# Side-chain changes in a nanobody against HPr

Target, phosphocarrier protein HPr from a Planctomycetaceae bacterium: MTAATQELPQGPGPLTARRRVVFTRASGLHLRPADQLVRRAAAFQADIWLEGPGGRASGKSLLDLMVLAAACGTMLEIEARGPDAEEAVAALAALIGTGFEASEEGGHYAR

Starting binder, a nanobody: EVQLVESGGGLVQAGGFLRLSCELRGSTFRSYTMAWFRQAPGKEREFVAGMNSRAKYEEFVKGRFTISRDNAKSTVYLQMSSLKPEDTAIYFCARDLYVRRGGTLVAKTYWGRGTQVTVSS

Backbone model:
């Protein structure tokens, strides 16, 4: 595995992007980080999904994410479809991959 | 217009049982995921159990609580047994309603007002 996350080639028609990321938050995907994820996803026009061992969840559905219940070390695949799909997968992969630590104090953005 | 109505809470002795109900009123919508949360005094609201095609439970209730649903009645249940004083909390029902905004499908989470569960020792 290279250091870079593997991405699918650009396709025709509606923009689609995928990104694999390891969920790194030790305490899991509880209500607080799930809410952060939904808020970040809501900033994008694209439809967004996360897929893991527990199934498939909309990235814009708080309850889907809670039932998905990603544990630390879980591989998730982010899929986005829409005009900002690439930006969406990049933003969500960054949030998930850092374990939500960069802005835990309630900030709007992670650096 | 959309309303979630919880019922079934109350005072029960440790070791007892309760069944909570949550009925959706005021809308026809497609909801695939339903959940129960709880909040004890001075604590953050926490996930208890949820379901879509599969049920997921927090570890602290596994084996004691069962989530189920009756789609015909638009109702979700939480069957609680072997109750402990630590289970004392306000229990909230939550369900997603999918709406379309500007051509994009998004989910909006609706919360009930909660039902009090008090477990005495």
């Amino acid at each position: 595995m290279t250091a870079a996350t593997q991405e699918l080639p650009q396709g025709p028609g509606p923009l689609t992007a995928r990104r694999r990321v390891v969920f790194t938050r030790a305490s899991g995907l509880h209500l607080r980080p799930a809410d952060q994820l939904v808020r970040r996803a809501a900033a994008f026009q694209a439809d967004i999904w996360l897929e893991g061992p527990g199934g498939r969840a909309s990235g814009k559905s708080l309850l889907d994410l809670m039932v998905l219940a990603a544990a630390c070390g879980t591989m998730l695949e982010i899929e986005a479809r829409g005009p900002d799909a690439e930006e969406a997968v990049a933003a969500l992969a960054a949030l998930i991959g850092t374990g939500f630590e960069a802005s835990e104090e309630g900030g709007h953005y992670a650096r | 217009e959309v309303q979630l109505v919880e019922s079934g809470g109350g005072l029960v002795q440790a070791g007892g049982f309760l069944r909570l109900s949550c009925e959706l009123r005021g809308s026809t919508f497609r909801s695939y995921t339903m959940a129960w949360f709880r909040q004890a005094p001075g604590k953050e609201r926490e996930f208890v159990a949820g379901m879509n095609s599969r049920a997921k439970y927090e570890e602290f209730v596994k084996g004691r609580f069962t989530i189920s649903r009756d789609n015909a009645k638009s109702t979700v249940y939480l069957q609680m047994s072997s109750l402990k004083p630590e289970d004392t909390a306000i229990y909230f029902c939550a369900r997603d309603l999918y709406v379309r905004r500007g051509g994009t499908l998004v989910a909006k989470t609706y919360w009930g007002r909660g039902t009090q569960v008090t477990v005495s020792s």

The site centers on the target's helical residues Leu31, Leu63, Asp64, Met66 and Val67, with Ser61 and Ala69 in neighboring loops. Binder framework residues Phe37, Arg45 and Phe47 cover the hydrophobic patch, while the CDR loops add packing and hydrogen bonds.

All structures and outcomes here are computed, and none is confirmed by experiment. Numbering runs sequentially along each chain, without an antibody scheme. Each variant is built on and compared with the incumbent, the best design so far.

## p.Gly50Arg

With p.Gly50Arg, the binder is predicted to fall far below the incumbent. CDR2's Gly50 only grazes target Val67, and arginine finds no stable partner. The pose shifts and binder Thr33 loses its hydrogen bond to target Asp64, suggesting little room here.

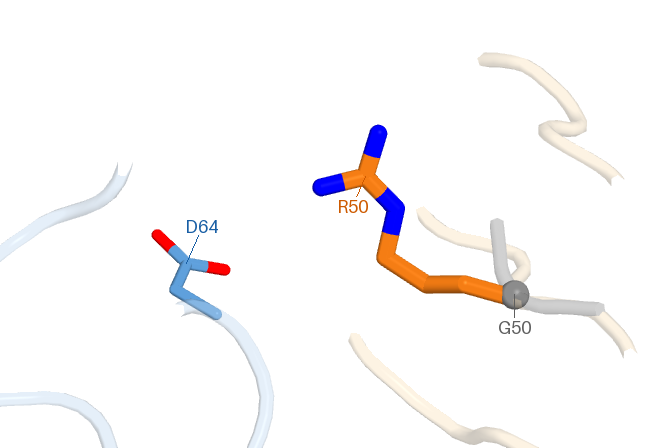
p.Gly50Arg near target Asp64, with the old binder overlaid on the new pose, the old side chain gray, the new orange and target residues blue. In every panel, a dashed line is a polar contact in that particular model; the text follows the consensus of the predictions, so the two can differ.

## p.Asp96Val/p.Thr109Tyr

This variant is a far worse predicted binder than the incumbent. In CDR3, Asp96 hydrogen-bonds to target Ser61, and both original residues rest against target Leu63. The variant has no reliable pose, so its contacts cannot explain the result.

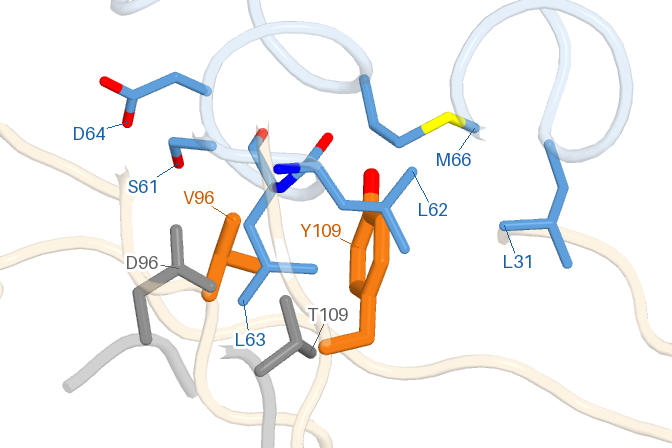
p.Asp96Val/p.Thr109Tyr overlaid on the earlier pose, near target Ser61, Leu63 and Asp64.

## p.Asp96Thr

Predicted engagement is reduced by p.Asp96Thr. Threonine scarcely reaches target Ser61 and Leu63. Its hydroxyl apparently cannot replace the carboxylate as a partner for the serine.

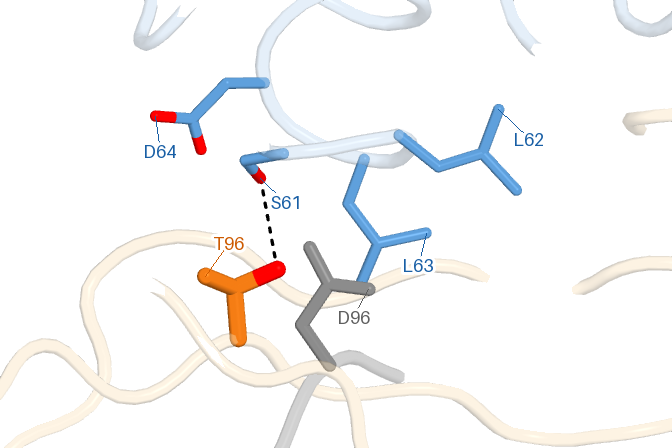
p.Asp96Thr beside target Ser61 and Leu63.

## p.Asp96Val

Tested alone, p.Asp96Val is predicted to underperform the incumbent. Valine lies against target Leu63 and Asp64 but cannot hydrogen-bond to Ser61. The pose moves, giving CDR2 new hydrogen bonds while binder Phe37 leaves target Leu31. The drop is smaller than for the earlier pair, suggesting that Tyr109 adds its own cost there.

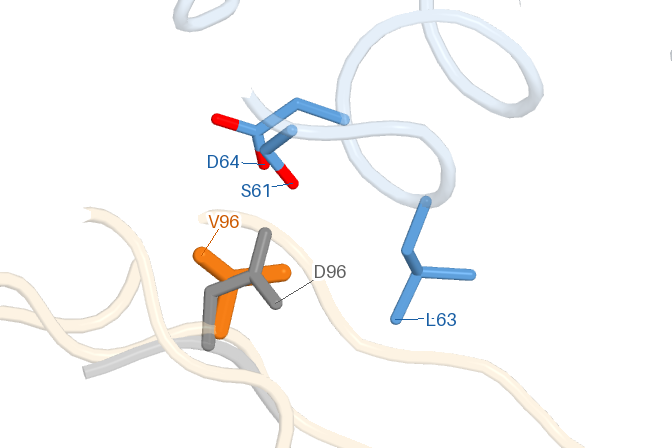
p.Asp96Val near target Ser61, Leu63 and Asp64, with the old binder overlaid on the new pose.

## p.Gly50Thr

The p.Gly50Thr variant is expected to bind far worse than the incumbent. Threonine makes fuller contact with target Val67 than glycine does, but the pose shifts and binder Lys56 leaves target Ala69. Even a modest side chain seems to disturb the fit.

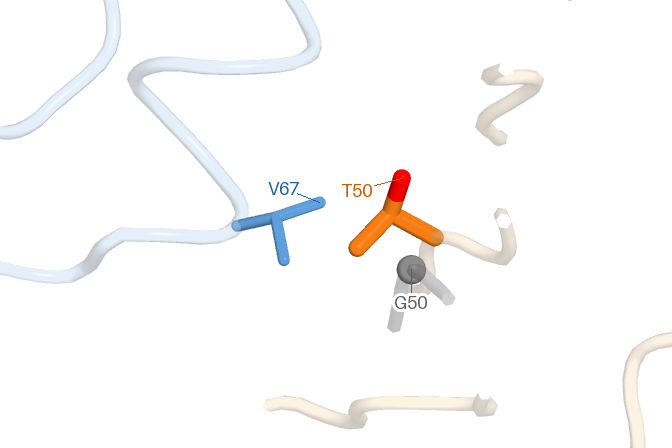
p.Gly50Thr beside target Val67.

## p.Asn52Thr/p.Ala107Thr

These changes sharply reduce predicted engagement. In CDR2, Thr52 packs against target Val67, which asparagine only brushes. In CDR3, Thr107 trades alanine's contact with target Ser61 for a hydrogen bond to the Lys60 backbone. Binder Lys56 again loses target Ala69, but neither change can be singled out.

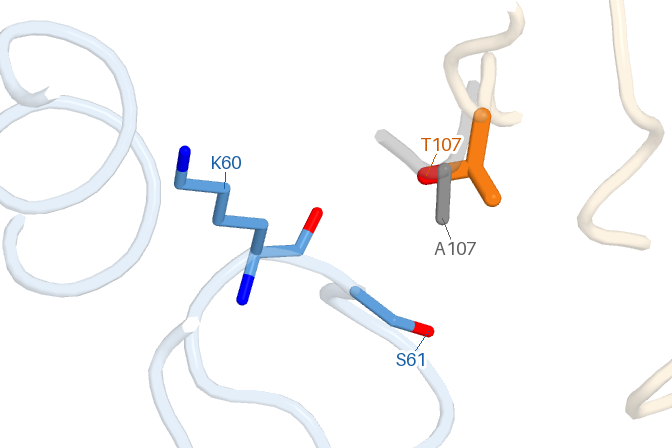
p.Ala107Thr beside target Lys60 and Ser61.

## p.Lys56Arg/p.Tyr98Arg

This pair is predicted to outperform the incumbent and is carried forward. In CDR2, Arg56 keeps lysine's packing against target Val67 and Ala69 and adds a hydrogen bond to the Met66 backbone. In CDR3, Arg98 replaces tyrosine's hydrogen bond to target Asp64 with a salt bridge. Either could account for the gain.

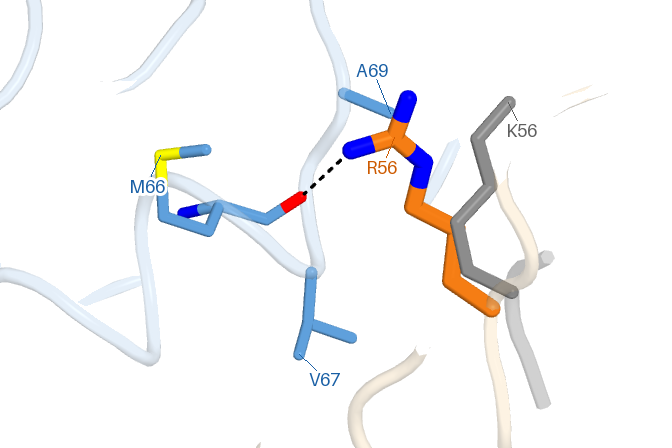
p.Lys56Arg beside target Met66, Val67 and Ala69.

## p.Thr109Trp

The p.Thr109Trp variant is a worse predicted binder than the incumbent. Tryptophan keeps threonine's contact with target Leu63 and also reaches Leu62. The contacts do not explain the decline, though the ring may be too bulky.

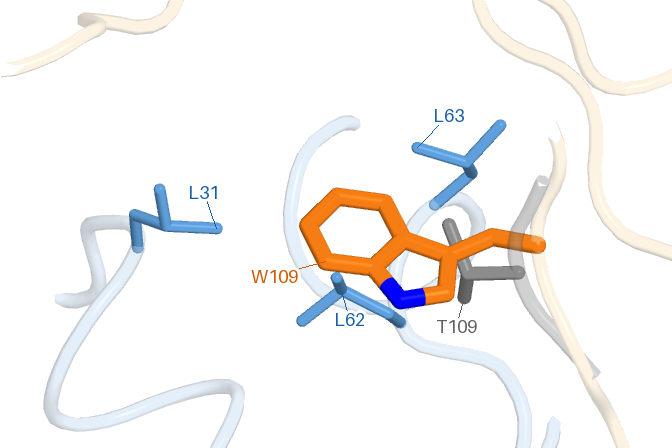
p.Thr109Trp near target Leu31, Leu62 and Leu63.

## p.Asp96Trp

Modeled engagement falls steeply with p.Asp96Trp. The incumbent's aspartate hydrogen-bonds to target Ser61 and the Leu63 backbone, whereas tryptophan only packs against Lys60 and Ser61, in a shifted pose. Every replacement tried here gives up the Ser61 bond, which points to a need for a compact acceptor.

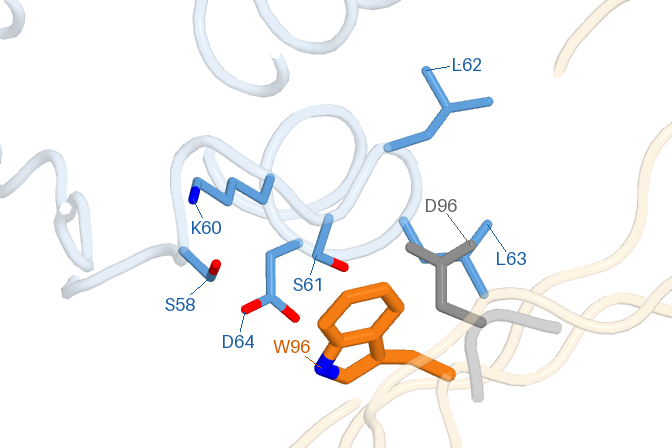
p.Asp96Trp near target Lys60, Ser61 and Leu63.

## p.Arg56Leu

With p.Arg56Leu, the binder is predicted to trail the incumbent by a wide margin. Leucine preserves the packing against target Val67 and Ala69 but cannot bond to the Met66 backbone. Binder Thr104 also loses its hydrogen bond to the backbone of target Gln45. Hydrophobic contact alone appears insufficient at position 56.

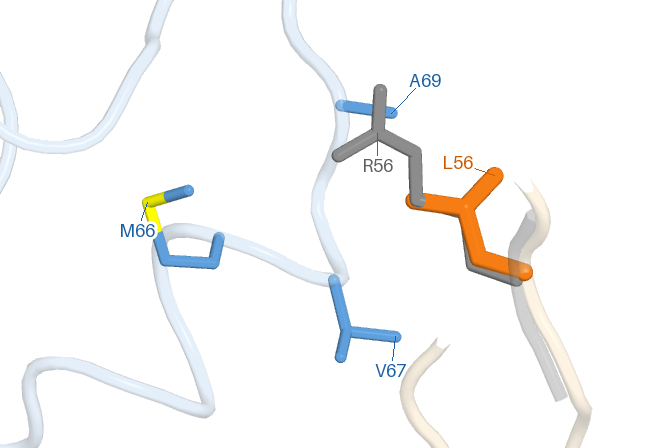
p.Arg56Leu beside target Met66, Val67 and Ala69.

## p.Arg56Ser

The p.Arg56Ser variant is a better predicted binder and becomes the incumbent. Serine gives up target Met66 and Ala69 but still touches Val67 and hydrogen-bonds to its backbone. Binder Asp96 and Thr104 lose their bonds to the target backbone, with Thr104 now packing against target Gln45. Set beside leucine, this suggests that a backbone hydrogen bond matters more at position 56 than size or charge.

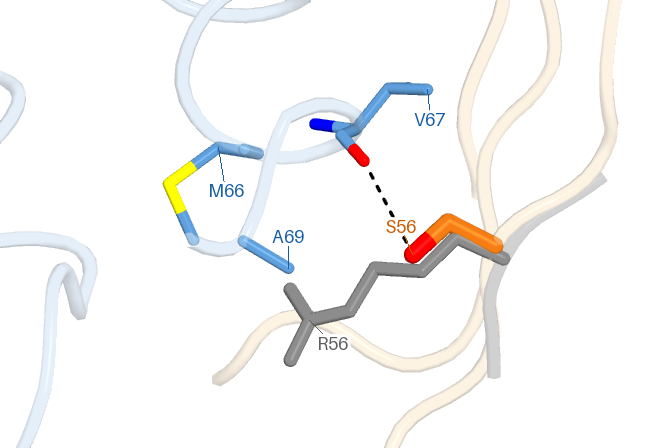
p.Arg56Ser beside target Met66, Val67 and Ala69.

## p.Ala107Val

Predicted engagement improves with p.Ala107Val, which is kept. Valine retains alanine's contact with target Ser61 and extends to Lys60. Its extra methyl groups plausibly fill a shallow space against this loop.

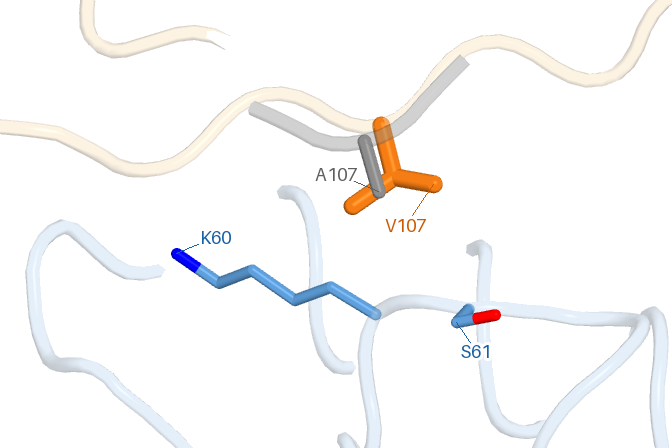
p.Ala107Val beside target Lys60 and Ser61.

## p.Thr104Gln

With p.Thr104Gln, the binder is predicted to underperform the incumbent. This CDR3 threonine sits against target Gln45, which the longer, more flexible glutamine hardly touches. Binder Arg98 also loses its salt bridge to target Asp64, a loss that small gains elsewhere apparently do not repay.

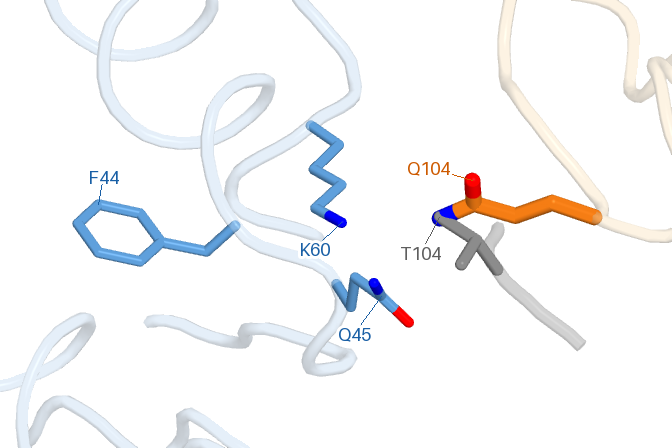
p.Thr104Gln near target Phe44, Gln45 and Lys60.

## p.Val107Trp

The p.Val107Trp variant is expected to bind worse than the incumbent. Tryptophan keeps valine's contacts with target Lys60 and Ser61 and adds packing and a hydrogen bond at Ser58. However, binder Tyr32 and Asn52 both lose target Asp64, so the ring may gain locally at the expense of the wider fit.

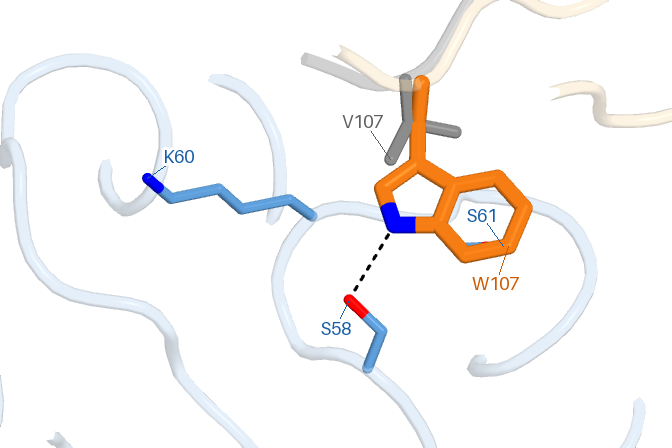
p.Val107Trp beside target Ser58, Lys60 and Ser61.

## p.Asn52Phe/p.Thr104Ser

Together these changes greatly reduce predicted engagement. The incumbent's Asn52 hydrogen-bonds to target Asp64, while phenylalanine holds no lasting contact. Ser104 swaps threonine's packing against target Gln45 for a bond to its backbone. Losing a partner for Asp64 is a plausible cause, though neither change is isolated.

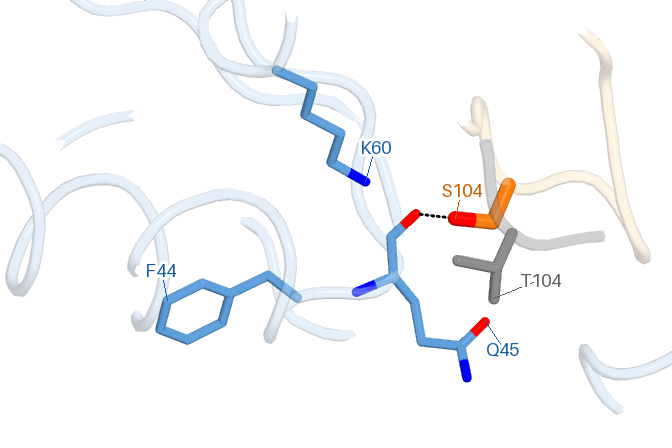
p.Thr104Ser near target Phe44, Gln45 and Lys60.

## p.Ser56Trp/p.Leu105Tyr

This pair is predicted to perform far below the incumbent. Trp56 covers target Val67 and Ala69 but forfeits serine's backbone bond. CDR3 position 105 stays marginal, with tyrosine only skimming target Asp47. The pose shifts, and binder Tyr32, Asn52 and Arg98 lose their interactions with target Asp64. Either change could be responsible.

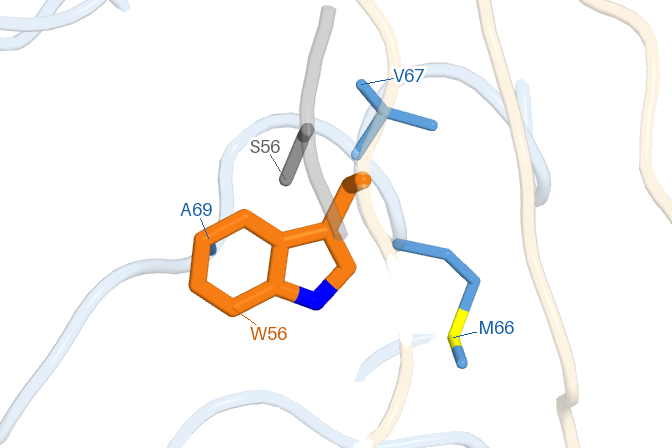
p.Ser56Trp beside target Met66, Val67 and Ala69.

## p.Ser56Tyr/p.Ala94Val

This variant is a much worse predicted binder than the incumbent. Tyr56 lies against target Val67 and Ala69 without serine's backbone bond, while Val94, in CDR3, contacts target Leu63 as alanine does. Binder Phe37 loses target Met66, and binder Tyr32 and Asn52 lose target Asp64. The result echoes leucine at position 56, although Val94 may contribute.

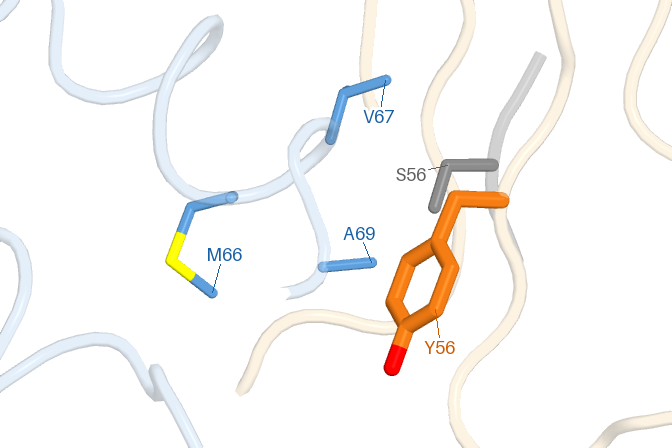
p.Ser56Tyr beside target Met66, Val67 and Ala69.

## p.Thr33Leu/p.Met34Val

Modeled engagement is reduced by these CDR1 changes. Leu33 packs against target Leu63 and Asp64 but cannot make threonine's hydrogen bond to the aspartate. Val34 loses methionine's faint contact with target Leu63. Binder Asn52 and Ser56 also lose their hydrogen bonds. A nonpolar group against a carboxylate may be costly, but the two effects cannot be separated.

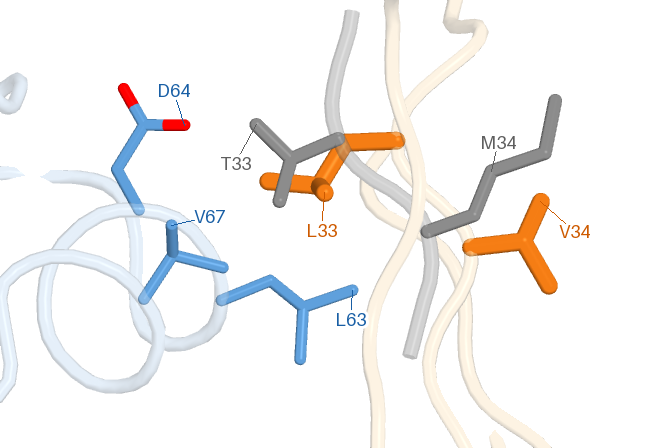
p.Thr33Leu/p.Met34Val near target Leu63, Asp64 and Val67.

## The final design

The best design carries p.Lys56Ser/p.Tyr98Arg/p.Ala107Val. It is predicted to bind far better than the starting nanobody, with a confidently modeled interface.

Final sequence: EVQLVESGGGLVQAGGFLRLSCELRGSTFRSYTMAWFRQAPGKEREFVAGMNSRASYEEFVKGRFTISRDNAKSTVYLQMSSLKPEDTAIYFCARDLRVRRGGTLVVKTYWGRGTQVTVSS

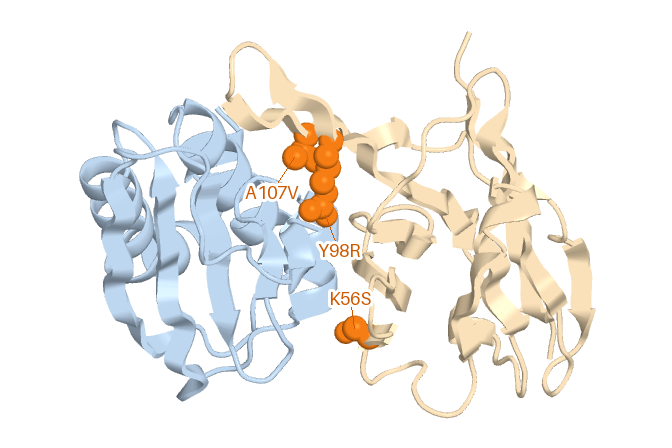
The final complex, with the target pale blue, the binder pale orange and side chains that differ from the start as orange spheres.

## What this target wants

The predictions favor close packing over the target's Leu31, Leu63 and Met66, supplied by binder Thr33, Phe37, Arg45, Phe47, Ala94 and Thr109. Beside that patch, they favor polar partners for target Asp64: hydrogen bonds from binder Thr33 and Asn52 and a salt bridge from Arg98, although none of these is varied alone. Binder Asp96 is preferred opposite target Ser61, despite lying near the like charge of Asp64.

At the edges, the predictions favor a small hydrogen-bonding side chain at binder position 56 for the target's Val67 backbone, a modest hydrophobic one at 107 against target Lys60 and Ser61, and threonine at 104 against target Gln45. Salt bridges from binder Glu44 to target Arg32 and from binder Arg100 to target Asp47 complete the modeled interface.

They disfavor enlarging binder Gly50, replacing Asp96, putting a purely hydrophobic residue at 56, and introducing large aromatic rings at 96, 107 or 109. Added contact tends not to pay when it displaces the polar network around the target's Ser61 and Asp64.